The target is an SMI1/KNR4 family protein from Pasteurellaceae: MKQFVEEMIQLGAIIKPAKEDEIVQVENTLGFSFSSEYKDYLLHFGVISYDAVEVYGLGVPESSYLNILNFIASRKEEGISLPLNSIPLSEIGDGQYYLYNNESKKILIWSSATETILEEKQISLEAFLKALFS

The starting design is a 70-residue minibinder: YEAFLQDLKSLFGMSDDEFRKVRELFYDFMRRQPGLDGLPPRAARITWESYRREFVRLMHEELERLRAAQ

The predicted pose of the binder on its target:
Amino acid sequence: MKQFVEEMIQLGAIIKPAKEDEIVQVENTLGFSFSSEYKDYLLHFGVISYDAVEVYGLGVPESSYLNILNFIASRKEEGISLPLNSIPLSEIGDGQYYLYNNESKKILIWSSATETILEEKQISLEAFLKALFS
Amino acid sequence: YEAFLQDLKSLFGMSDDEFRKVRELFYDFMRRQPGLDGLPPRAARITWESYRREFVRLMHEELERLRAAQ
């Protein structure tokens, strides 16, 4: 992930690397552990904003629409819960999102409108993110 | 809306002048969009997310233009 972070910074992407103690606090709040792959993302990127593409994360205030706690809380207020152990990655559109599942380590396509998993992708998080910004 | 705009100002490191122009762009953009009133909560959120995504794209173009004029 280090080389990928440097490439995105050189392109002018916005990143806000999270701190390890922030990650631990969020894991405790959510009640599950993040994979090493997702923690690596949070430590190196935090969030990503480049062109029209945004990736959720930490490193930003909890009130930010890019903060994963905000995402989860706002859907919970609508009576919508993400699949167990899942974290939002990016918006697809029409109420659909890419999620990362920390247990299966898969990328999910999830519909908030039907509350169903539409697709599961077996791809590393780094490879997924590179494809998202290609 | 103002919370969203403040989030963008902080995220992109905008000067007060840049933020003023981005805020003006946002309200002008939103004025041209169909209203969210009367929509069910899920539909309103999905529609707002669509508007937000389009605006972020427009904002990127505006900031790039402003910073290139330096």
């Amino acid at each position: 992930m280090k080389q990928f972070v440097e490439e995105m910074i050189q392109l002018g992407a916005i990143i806000k690397p999270a701190k390890e103690d922030e990650i631990v606090q969020v894991e405790n709040t959510l009640g599950f552990s993040f994979s090493s792959e997702y923690k690596d993302y949070l430590l190196h990127f935090g969030v990503i904003s480049y062109d029209a593409v945004e990736v959720y994360g930490l490193g930003v205030p909890e009130s930010s629409y890019l903060n994963i706690l905000n995402f989860i809380a706002s859907r919970k207020e609508e009576g919508i819960s993400l699949p167990l152990n899942s974290i939002p990655l990016s918006e697809i559109g029409d109420g659909q999102y890419y999620l990362y599942n920390n247990e299966s380590k898969k990328i999910l396509i999830w519909s908030s409108a039907t509350e169903t998993i539409l697709e599961e992708k077996q791809i590393s998080l780094e490879a997924f993110l590179k494809a998202l910004f290609s | 809306y103002e919370a969203f705009l403040q989030d963008l100002k902080s995220l992109f490191g905008m000067s007060d002048d840049e933020f003023r122009k981005v805020r003006e762009l946002f309200y002008d953009f939103m004025r041209r969009q169909p209203g969210l009133d009367g929509l069910p909560p899920r539909a309103a959120r999905i529609t707002w997310e669509s508007y937000r995504r389009e605006f972020v794209r427009l904002m990127h173009e505006e900031l790039e233009r402003l910073r290139a004029a330096q």

The binder's first helix lies against a largely hydrophobic patch around target Ile14, Tyr65 and Leu66. Its third helix crosses a more polar surface carrying target Arg75, Glu78, Glu91 and Tyr97. All structures and binding effects described here are computed, not measured.

## Variant 1: Aromatics and an amide

Problem: Binder phenylalanine 4 goes to tryptophan, isoleucine 46 and glutamate 49 to tyrosine, and valine 56 to asparagine. Phe4 rests on target Tyr65, which Val56 grazes. Ile46 meets target Asp94 and Gly95, while Glu49 bonds to target Arg75 and Tyr97. Do bigger rings help?

Solution: The variant is predicted to bind worse and cannot be placed reliably. Crowding or lost polar bonds may contribute.

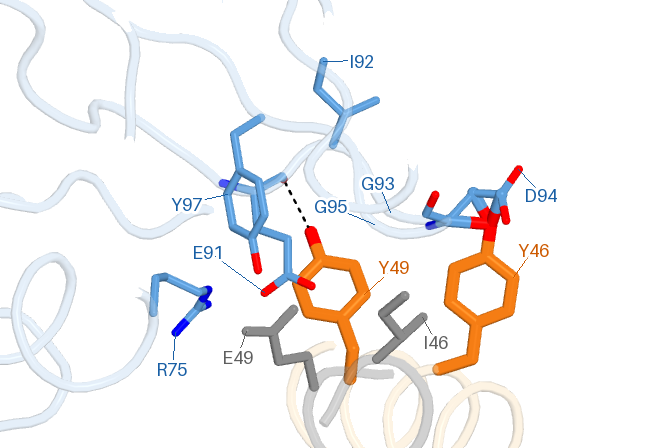
Glutamate 49 and isoleucine 46 to tyrosine (old side chains gray, new orange), near target Arg75, Asp94 and Tyr97 (blue). Each close-up shows one of several predicted models, with close polar atoms joined by dashes; the description keeps to bonds found in a majority of the models.

## Variant 2: Around the third helix

Problem: Binder proline 40 goes to serine, alanine 43 to glutamate, histidine 60 to arginine and glutamate 62 to phenylalanine. Only His60 has a steady partner, target Asp51. What changes?

Solution: Predicted binding stays about level, so the starting design remains. Arg60 adds contacts with target Ser49 and Tyr50, perhaps offset by binder Leu8 slipping off target Tyr65.

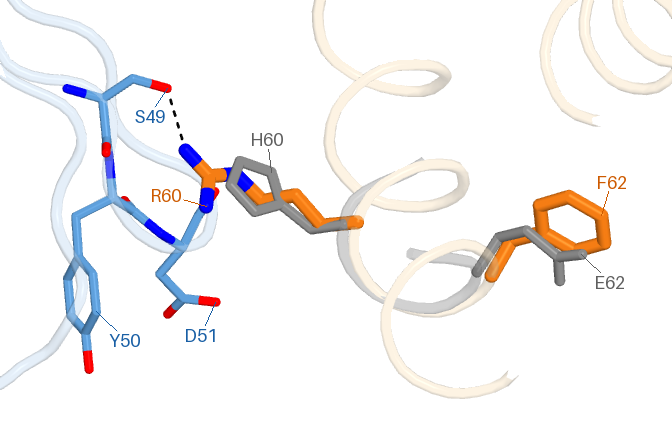
Histidine 60 to arginine and glutamate 62 to phenylalanine, with target Ser49, Tyr50 and Asp51.

## Variant 3: Position 11

Problem: Binder Leu11 sits against target Ile14, Lys16 and Leu66. What does leucine 11 to phenylalanine do?

Solution: The modelled interaction gets stronger, making this the best design so far. Phe11 keeps those neighbours and also reaches target Val47, Ser49 and Val60, so the ring probably fills this greasy hollow more completely. Nearby, binder Asp7 trades its hydrogen bonds with target Ser64 and Tyr65 for bonding to Ser63.

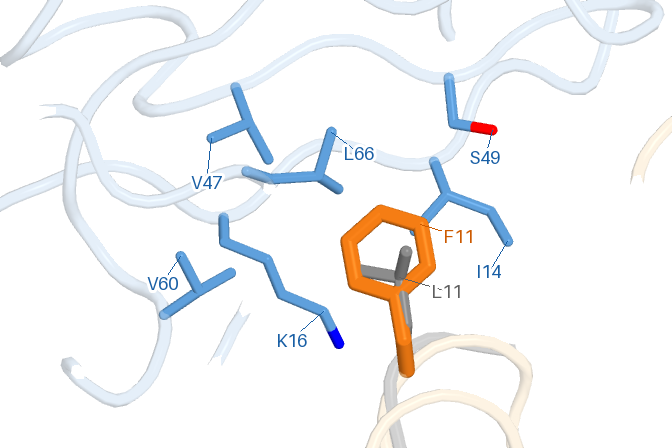
Leucine 11 to phenylalanine, among target Ile14, Val47, Val60 and Leu66.

## Variant 4: Position 12

Problem: Binder Phe12 leans on target Ile14. Does adding a hydroxyl, phenylalanine 12 to tyrosine, matter?

Solution: Expected affinity hardly moves, and the substitution is set aside. Tyr12 adds a hydrogen bond to target Ser49, which may only repay the cost of taking the hydroxyl out of water.

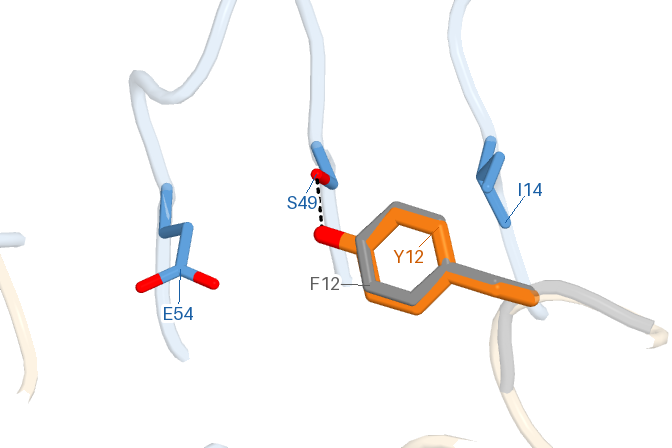
Phenylalanine 12 to tyrosine, beside target Ile14, Ser49 and Glu54.

## Variant 5: Both patches

Problem: Binder phenylalanine 11, in the hollow, goes to tyrosine, arginine 45 to glutamine, glutamate 49 to leucine and serine 50 to threonine. Arg45 and Glu49 form salt bridges with target Glu78 and Arg75 respectively, and Ser50 brushes target Glu91. How does this fare?

Solution: It is a far poorer predicted binder, with no dependable placement. Removing salt bridges and burying a hydroxyl are both plausible causes.

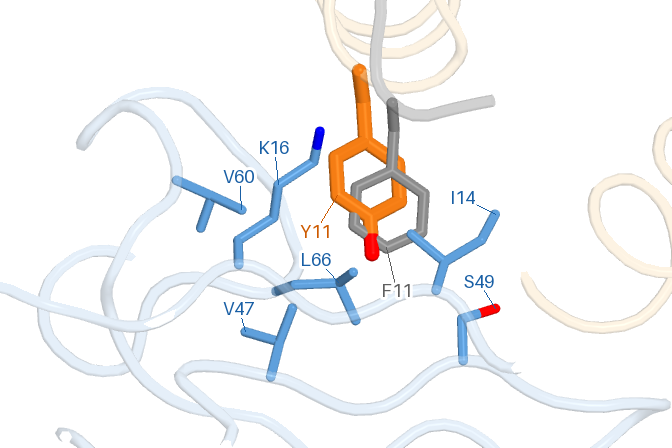
Phenylalanine 11 to tyrosine, among target Ile14, Val47 and Leu66.

## Variant 6: Position 6

Problem: Binder Gln6 has no lasting target contact. What about glutamine 6 to arginine?

Solution: Predicted binding is essentially unchanged. Arg6 finds no partner either and is not kept.

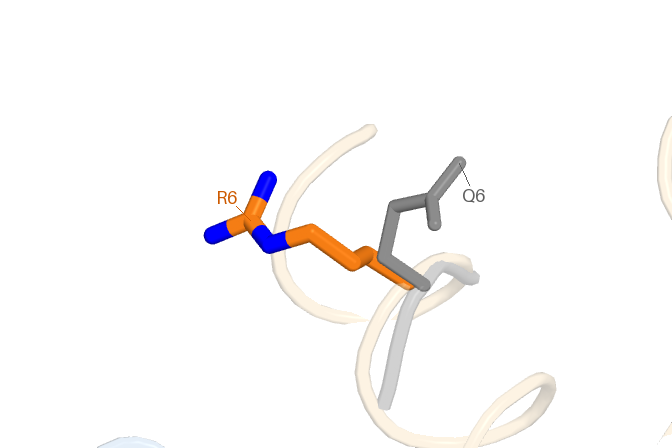
Glutamine 6 to arginine, with no target residue close enough to draw.

## Variant 7: The second helix

Problem: Binder Glu24 lies off the interface. Does glutamate 24 to alanine register?

Solution: The modelled interaction holds steady, probably because neither residue engages the target. Variant 3 remains the best design so far.

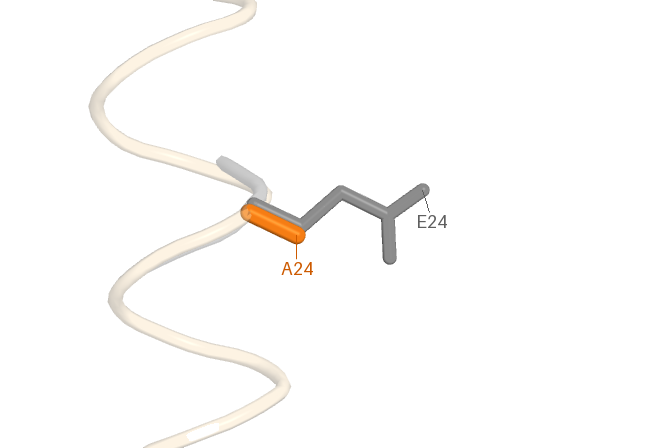
Glutamate 24 to alanine, with no target residue in drawing range.

## Variant 8: A charge reversal

Problem: Binder alanine 3 goes to isoleucine, phenylalanine 12 to tyrosine, glutamate 49 to arginine and serine 50 to glycine. Ala3 has no partner, Phe12 touches target Ile14, Glu49 pairs with target Arg75, and Ser50 skims target Glu91. What is the net effect?

Solution: The variant is predicted to bind better and becomes the best design so far. Arg49 forms a salt bridge with target Glu78, though it sits near the like-charged Arg75. Tyr12 hydrogen-bonds to target Ser49 and Glu54, while Ile3 and Gly50 make only glancing contact. Tyr12 was neutral alone, so the gain probably involves the other substitutions.

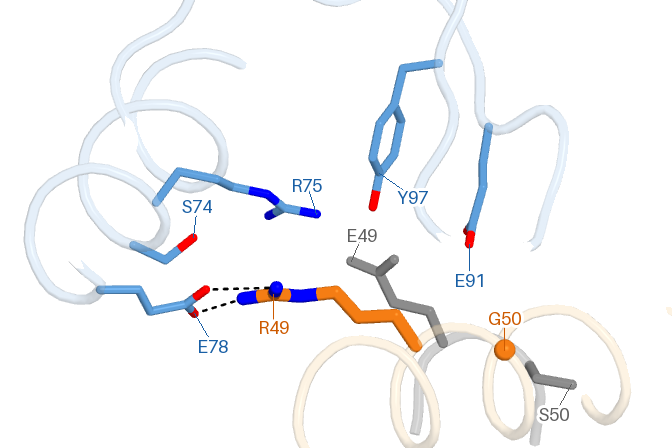
Glutamate 49 to arginine and serine 50 to glycine, near target Arg75, Glu78 and Glu91.

## Variant 9: Around target Tyr65 and Ala52

Problem: Binder isoleucine 3 goes to leucine, leucine 8 to glutamine, arginine 52 to serine and arginine 57 to histidine. Ile3 grazes target Ser63, Arg52 and, faintly, Leu8 touch target Tyr65, and Arg57 covers target Ala52. What follows?

Solution: By the model, binding is much less likely, and no clear arrangement emerges. Shortening the arginines may remove useful packing.

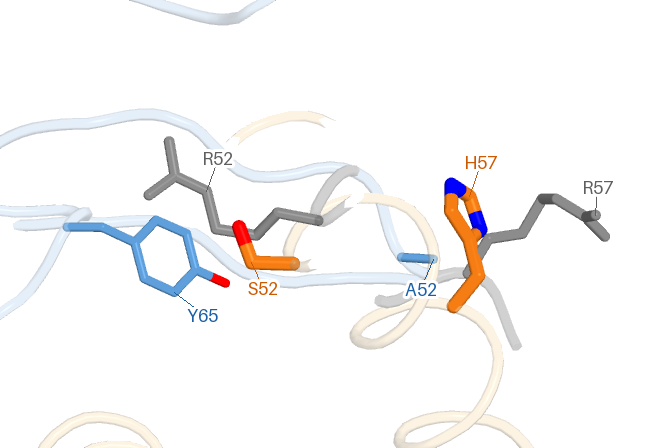
Arginine 57 to histidine and arginine 52 to serine, with target Ala52 and Tyr65.

## Variant 10: Position 6 revisited

Problem: Binder Gln6 still lacks a partner. Does glutamine 6 to arginine act differently in this background?

Solution: Expected affinity is about the same. Arg6 merely brushes target Ser63 and is left out.

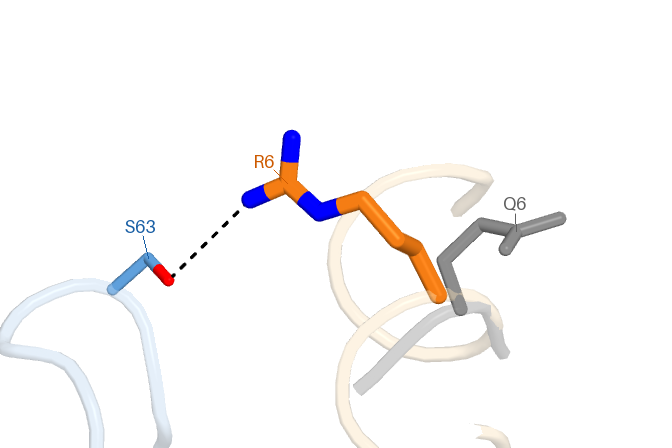
Glutamine 6 to arginine, near target Ser63.

## Variant 11: Familiar residues

Problem: Binder phenylalanine 11 returns to leucine and glycine 50 to serine, while proline 40 goes to serine and histidine 60 to arginine. Phe11 fills the hollow, Gly50 skims target Glu91, Pro40 has no partner, and His60 now holds target Ala52. How do these combine?

Solution: The modelled interaction gets far weaker, and its geometry is uncertain. Losing the ring is a reasonable suspect given variant 3, though it is not isolated here.

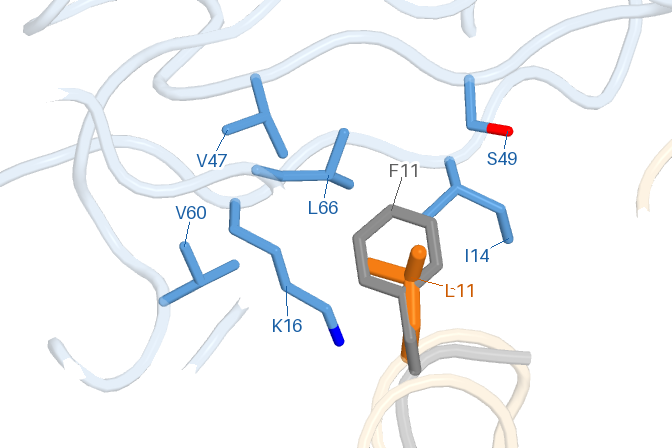
Phenylalanine 11 to leucine, among target Ile14, Val47 and Val60.

## Variant 12: Positions 8, 42 and 53

Problem: Binder leucine 8 goes to phenylalanine, arginine 42 to tryptophan and arginine 53 to valine. Leu8 grazes target Tyr65, Arg42 engages target Ile80, Ala113 and Glu115, and Arg53 bonds to the backbone of target Glu91 and Ile92. Can hydrophobic residues serve here?

Solution: They are expected to reduce affinity sharply, and no trustworthy complex results. One possible reason is that valine cannot replace Arg53's hydrogen bonds.

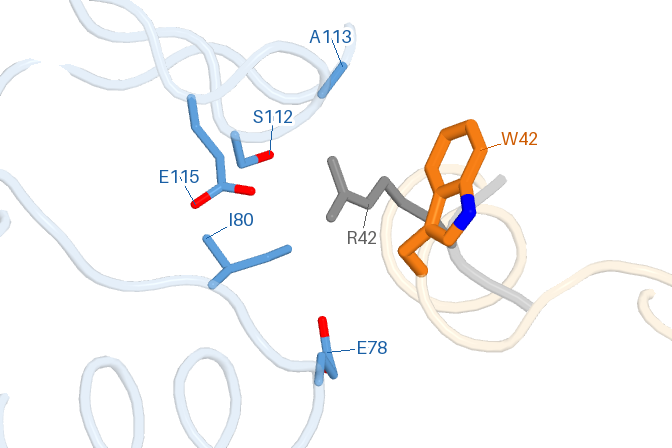
Arginine 42 to tryptophan, laid onto the earlier design's pose near target Ile80, Ala113 and Glu115.

## Variant 13: Positions 7, 42 and 53

Problem: Binder aspartate 7, hydrogen-bonded to target Ser63, goes to methionine. The same arginines change too, arginine 42 to tyrosine and arginine 53 to valine. Does this mix behave differently?

Solution: It too is predicted to bind far worse, with no settled position. The shared Val53 and the ring at 42 are both suspects.

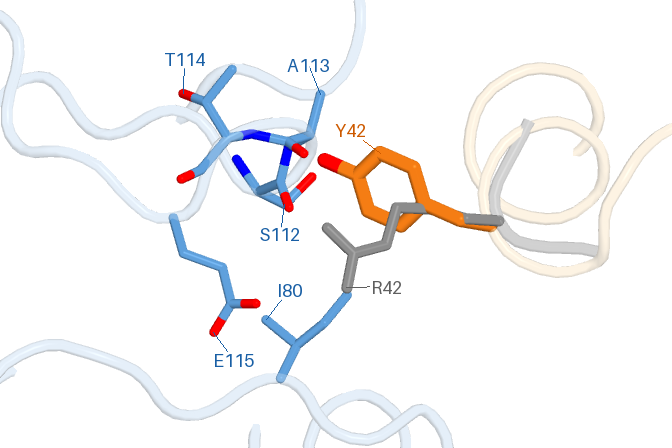
Arginine 42 to tyrosine, laid onto the earlier design's pose near target Ile80, Ala113 and Glu115.

## Variant 14: Flexible, neutral side chains

Problem: Binder phenylalanine 11 and arginine 53 go to methionine, and arginine 49 and histidine 60 to glutamine. In that order, they contact the target's hollow, Glu91, Glu78 and Ala52. What happens?

Solution: Predicted binding falls steeply. The new contacts cannot be read reliably, but giving up a ring and a salt bridge together could explain it.

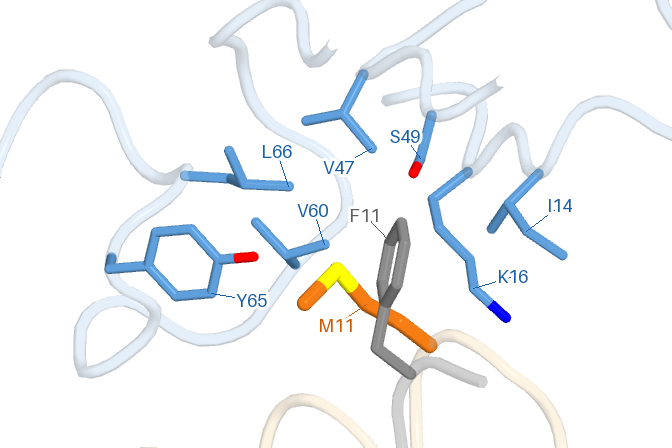
Phenylalanine 11 to methionine, among target Ile14, Val47 and Leu66.

## Variant 15: Positions 1, 42 and 49

Problem: Binder tyrosine 1 goes to glycine, arginine 42 to leucine and arginine 49 back to glutamate. Tyr1 has no partner, while Arg42 and Arg49 form salt bridges with target Glu115 and Glu78 respectively. How does the exchange turn out?

Solution: This is a far better predicted binder and becomes the best design so far. Leu42 rests on target Ala113, Glu49 regains its bonds to target Arg75 and Tyr97, and binder Arg45 reaches the backbone of target Ser74. Less positive charge around target Arg75 may help. Yet variant 8 improved while making the opposite change at 49, so Glu49 cannot take the credit alone.

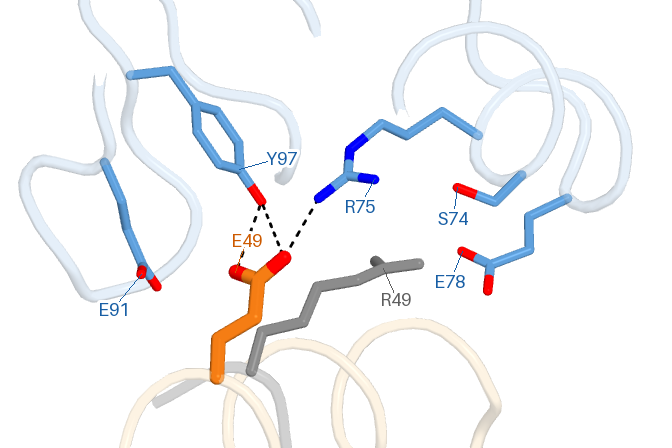
Arginine 49 to glutamate, near target Arg75, Glu78 and Tyr97.

## Variant 16: Positions 12, 42 and 52

Problem: Binder tyrosine 12 goes to phenylalanine, leucine 42 to isoleucine and arginine 52 to serine. Tyr12 touches target Ile14 and Ser49, Leu42 target Ala113, and Arg52 target Tyr65. What do these mostly conservative changes do?

Solution: The modelled interaction weakens greatly, leaving the placement unclear. Ser52 also appears in variant 9, hinting that packing against target Tyr65 matters.

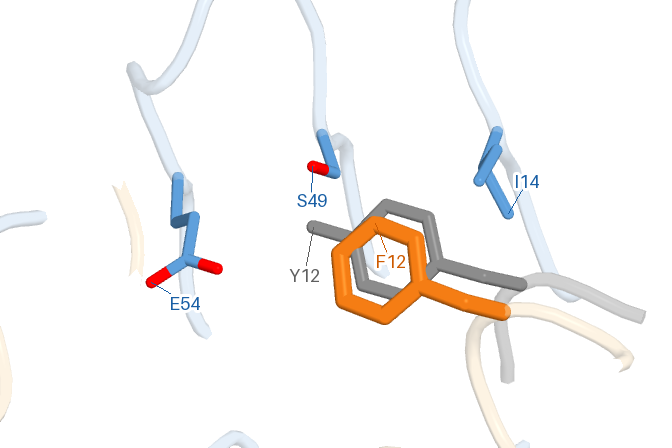
Tyrosine 12 to phenylalanine, beside target Ile14, Ser49 and Glu54.

## Variant 17: Polar replacements

Problem: Binder phenylalanine 11 goes to asparagine, arginine 45 to glutamate and isoleucine 46 to threonine. Phe11 occupies the hollow, Arg45 pairs with target Glu78, and Ile46 covers target Asp94 and Gly95. How does the site respond?

Solution: The variant is far less likely to bind, by the model, and has no convincing fit. Asparagine probably suits the hollow poorly, and Glu45 may repel target Glu78.

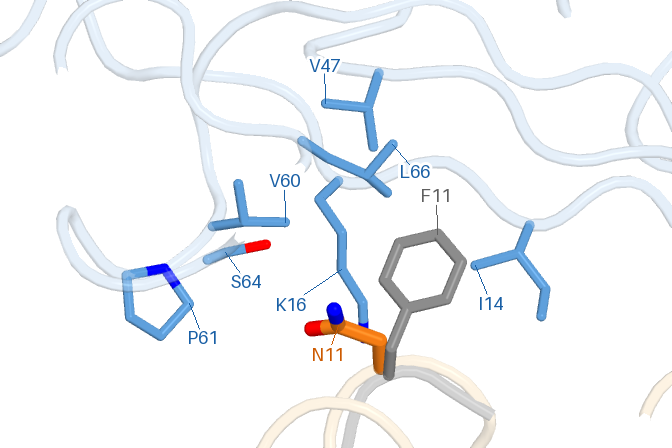
Phenylalanine 11 to asparagine, among target Ile14, Val60 and Leu66.

## Variant 18: Redistributing charge

Problem: Binder leucine 42 goes to arginine, glutamate 49 to threonine, arginine 52 to glutamate and arginine 53 to glutamine. Their target neighbours include Ala113, Arg75, Tyr65 and, loosely, Glu91, respectively. What results?

Solution: The substitutions are expected to reduce affinity greatly, and the bound arrangement is unresolved. Losing Glu49's salt bridge or Arg52's packing may contribute.

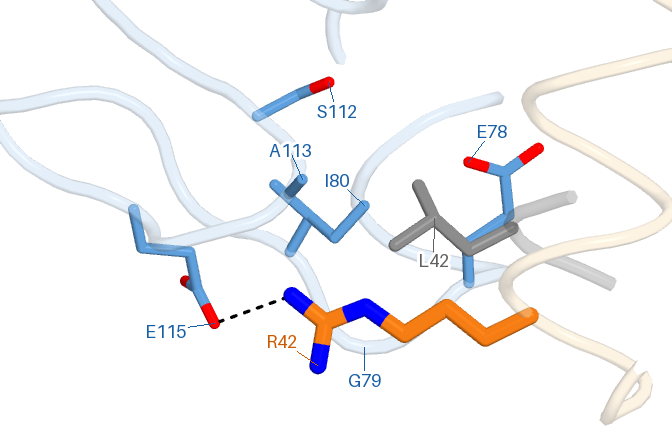
Leucine 42 to arginine, near target Ile80, Ala113 and Glu115.

## What the target wants

The overall best is variant 15, predicted to bind far better than the start, with a confidently modelled interface: GEIFLQDLKSFYGMSDDEFRKVRELFYDFMRRQPGLDGLPPLAARITWEGYRREFVRLMHEELERLRAAQ

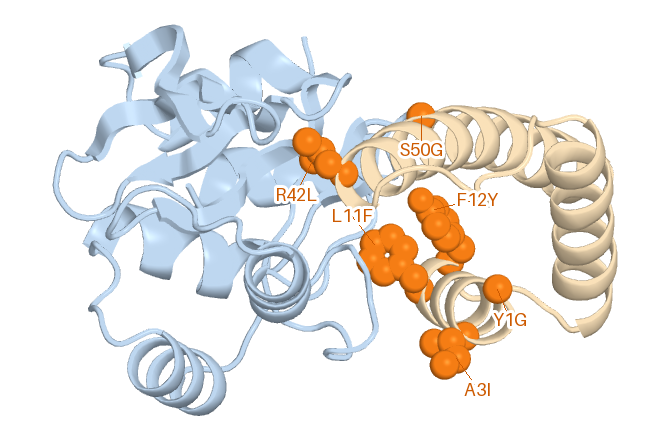
The final complex, with the target pale blue, the binder pale orange and side chains that differ from the start as orange spheres.

On the binder's first helix, the predictions favor phenylalanine at 11, filling the hollow lined by target Ile14, Val47, Val60 and Leu66. It is the only substitution shown to help on its own. Beside it, Phe4 covers target Tyr65, Asp7 bonds to target Ser63, and either phenylalanine or tyrosine at 12 covers target Ile14.

On the third helix, they favor Leu42 and Ile46 for packing, with Arg45 and Glu49 opposite target Glu78 and Arg75. Binder Arg52 lies against target Tyr65, and binder Val56, Arg57 and His60 gather around target Ala52. These preferences are less certain because the positions only ever change in groups.

The predictions disfavor combinations that put a smaller or more polar residue at 11, an uncharged one at 49 or a ring at 42, or that replace Arg45, Arg52 or Arg53. Lone substitutions away from the interface, at 6 and 24, leave predicted binding about where it was.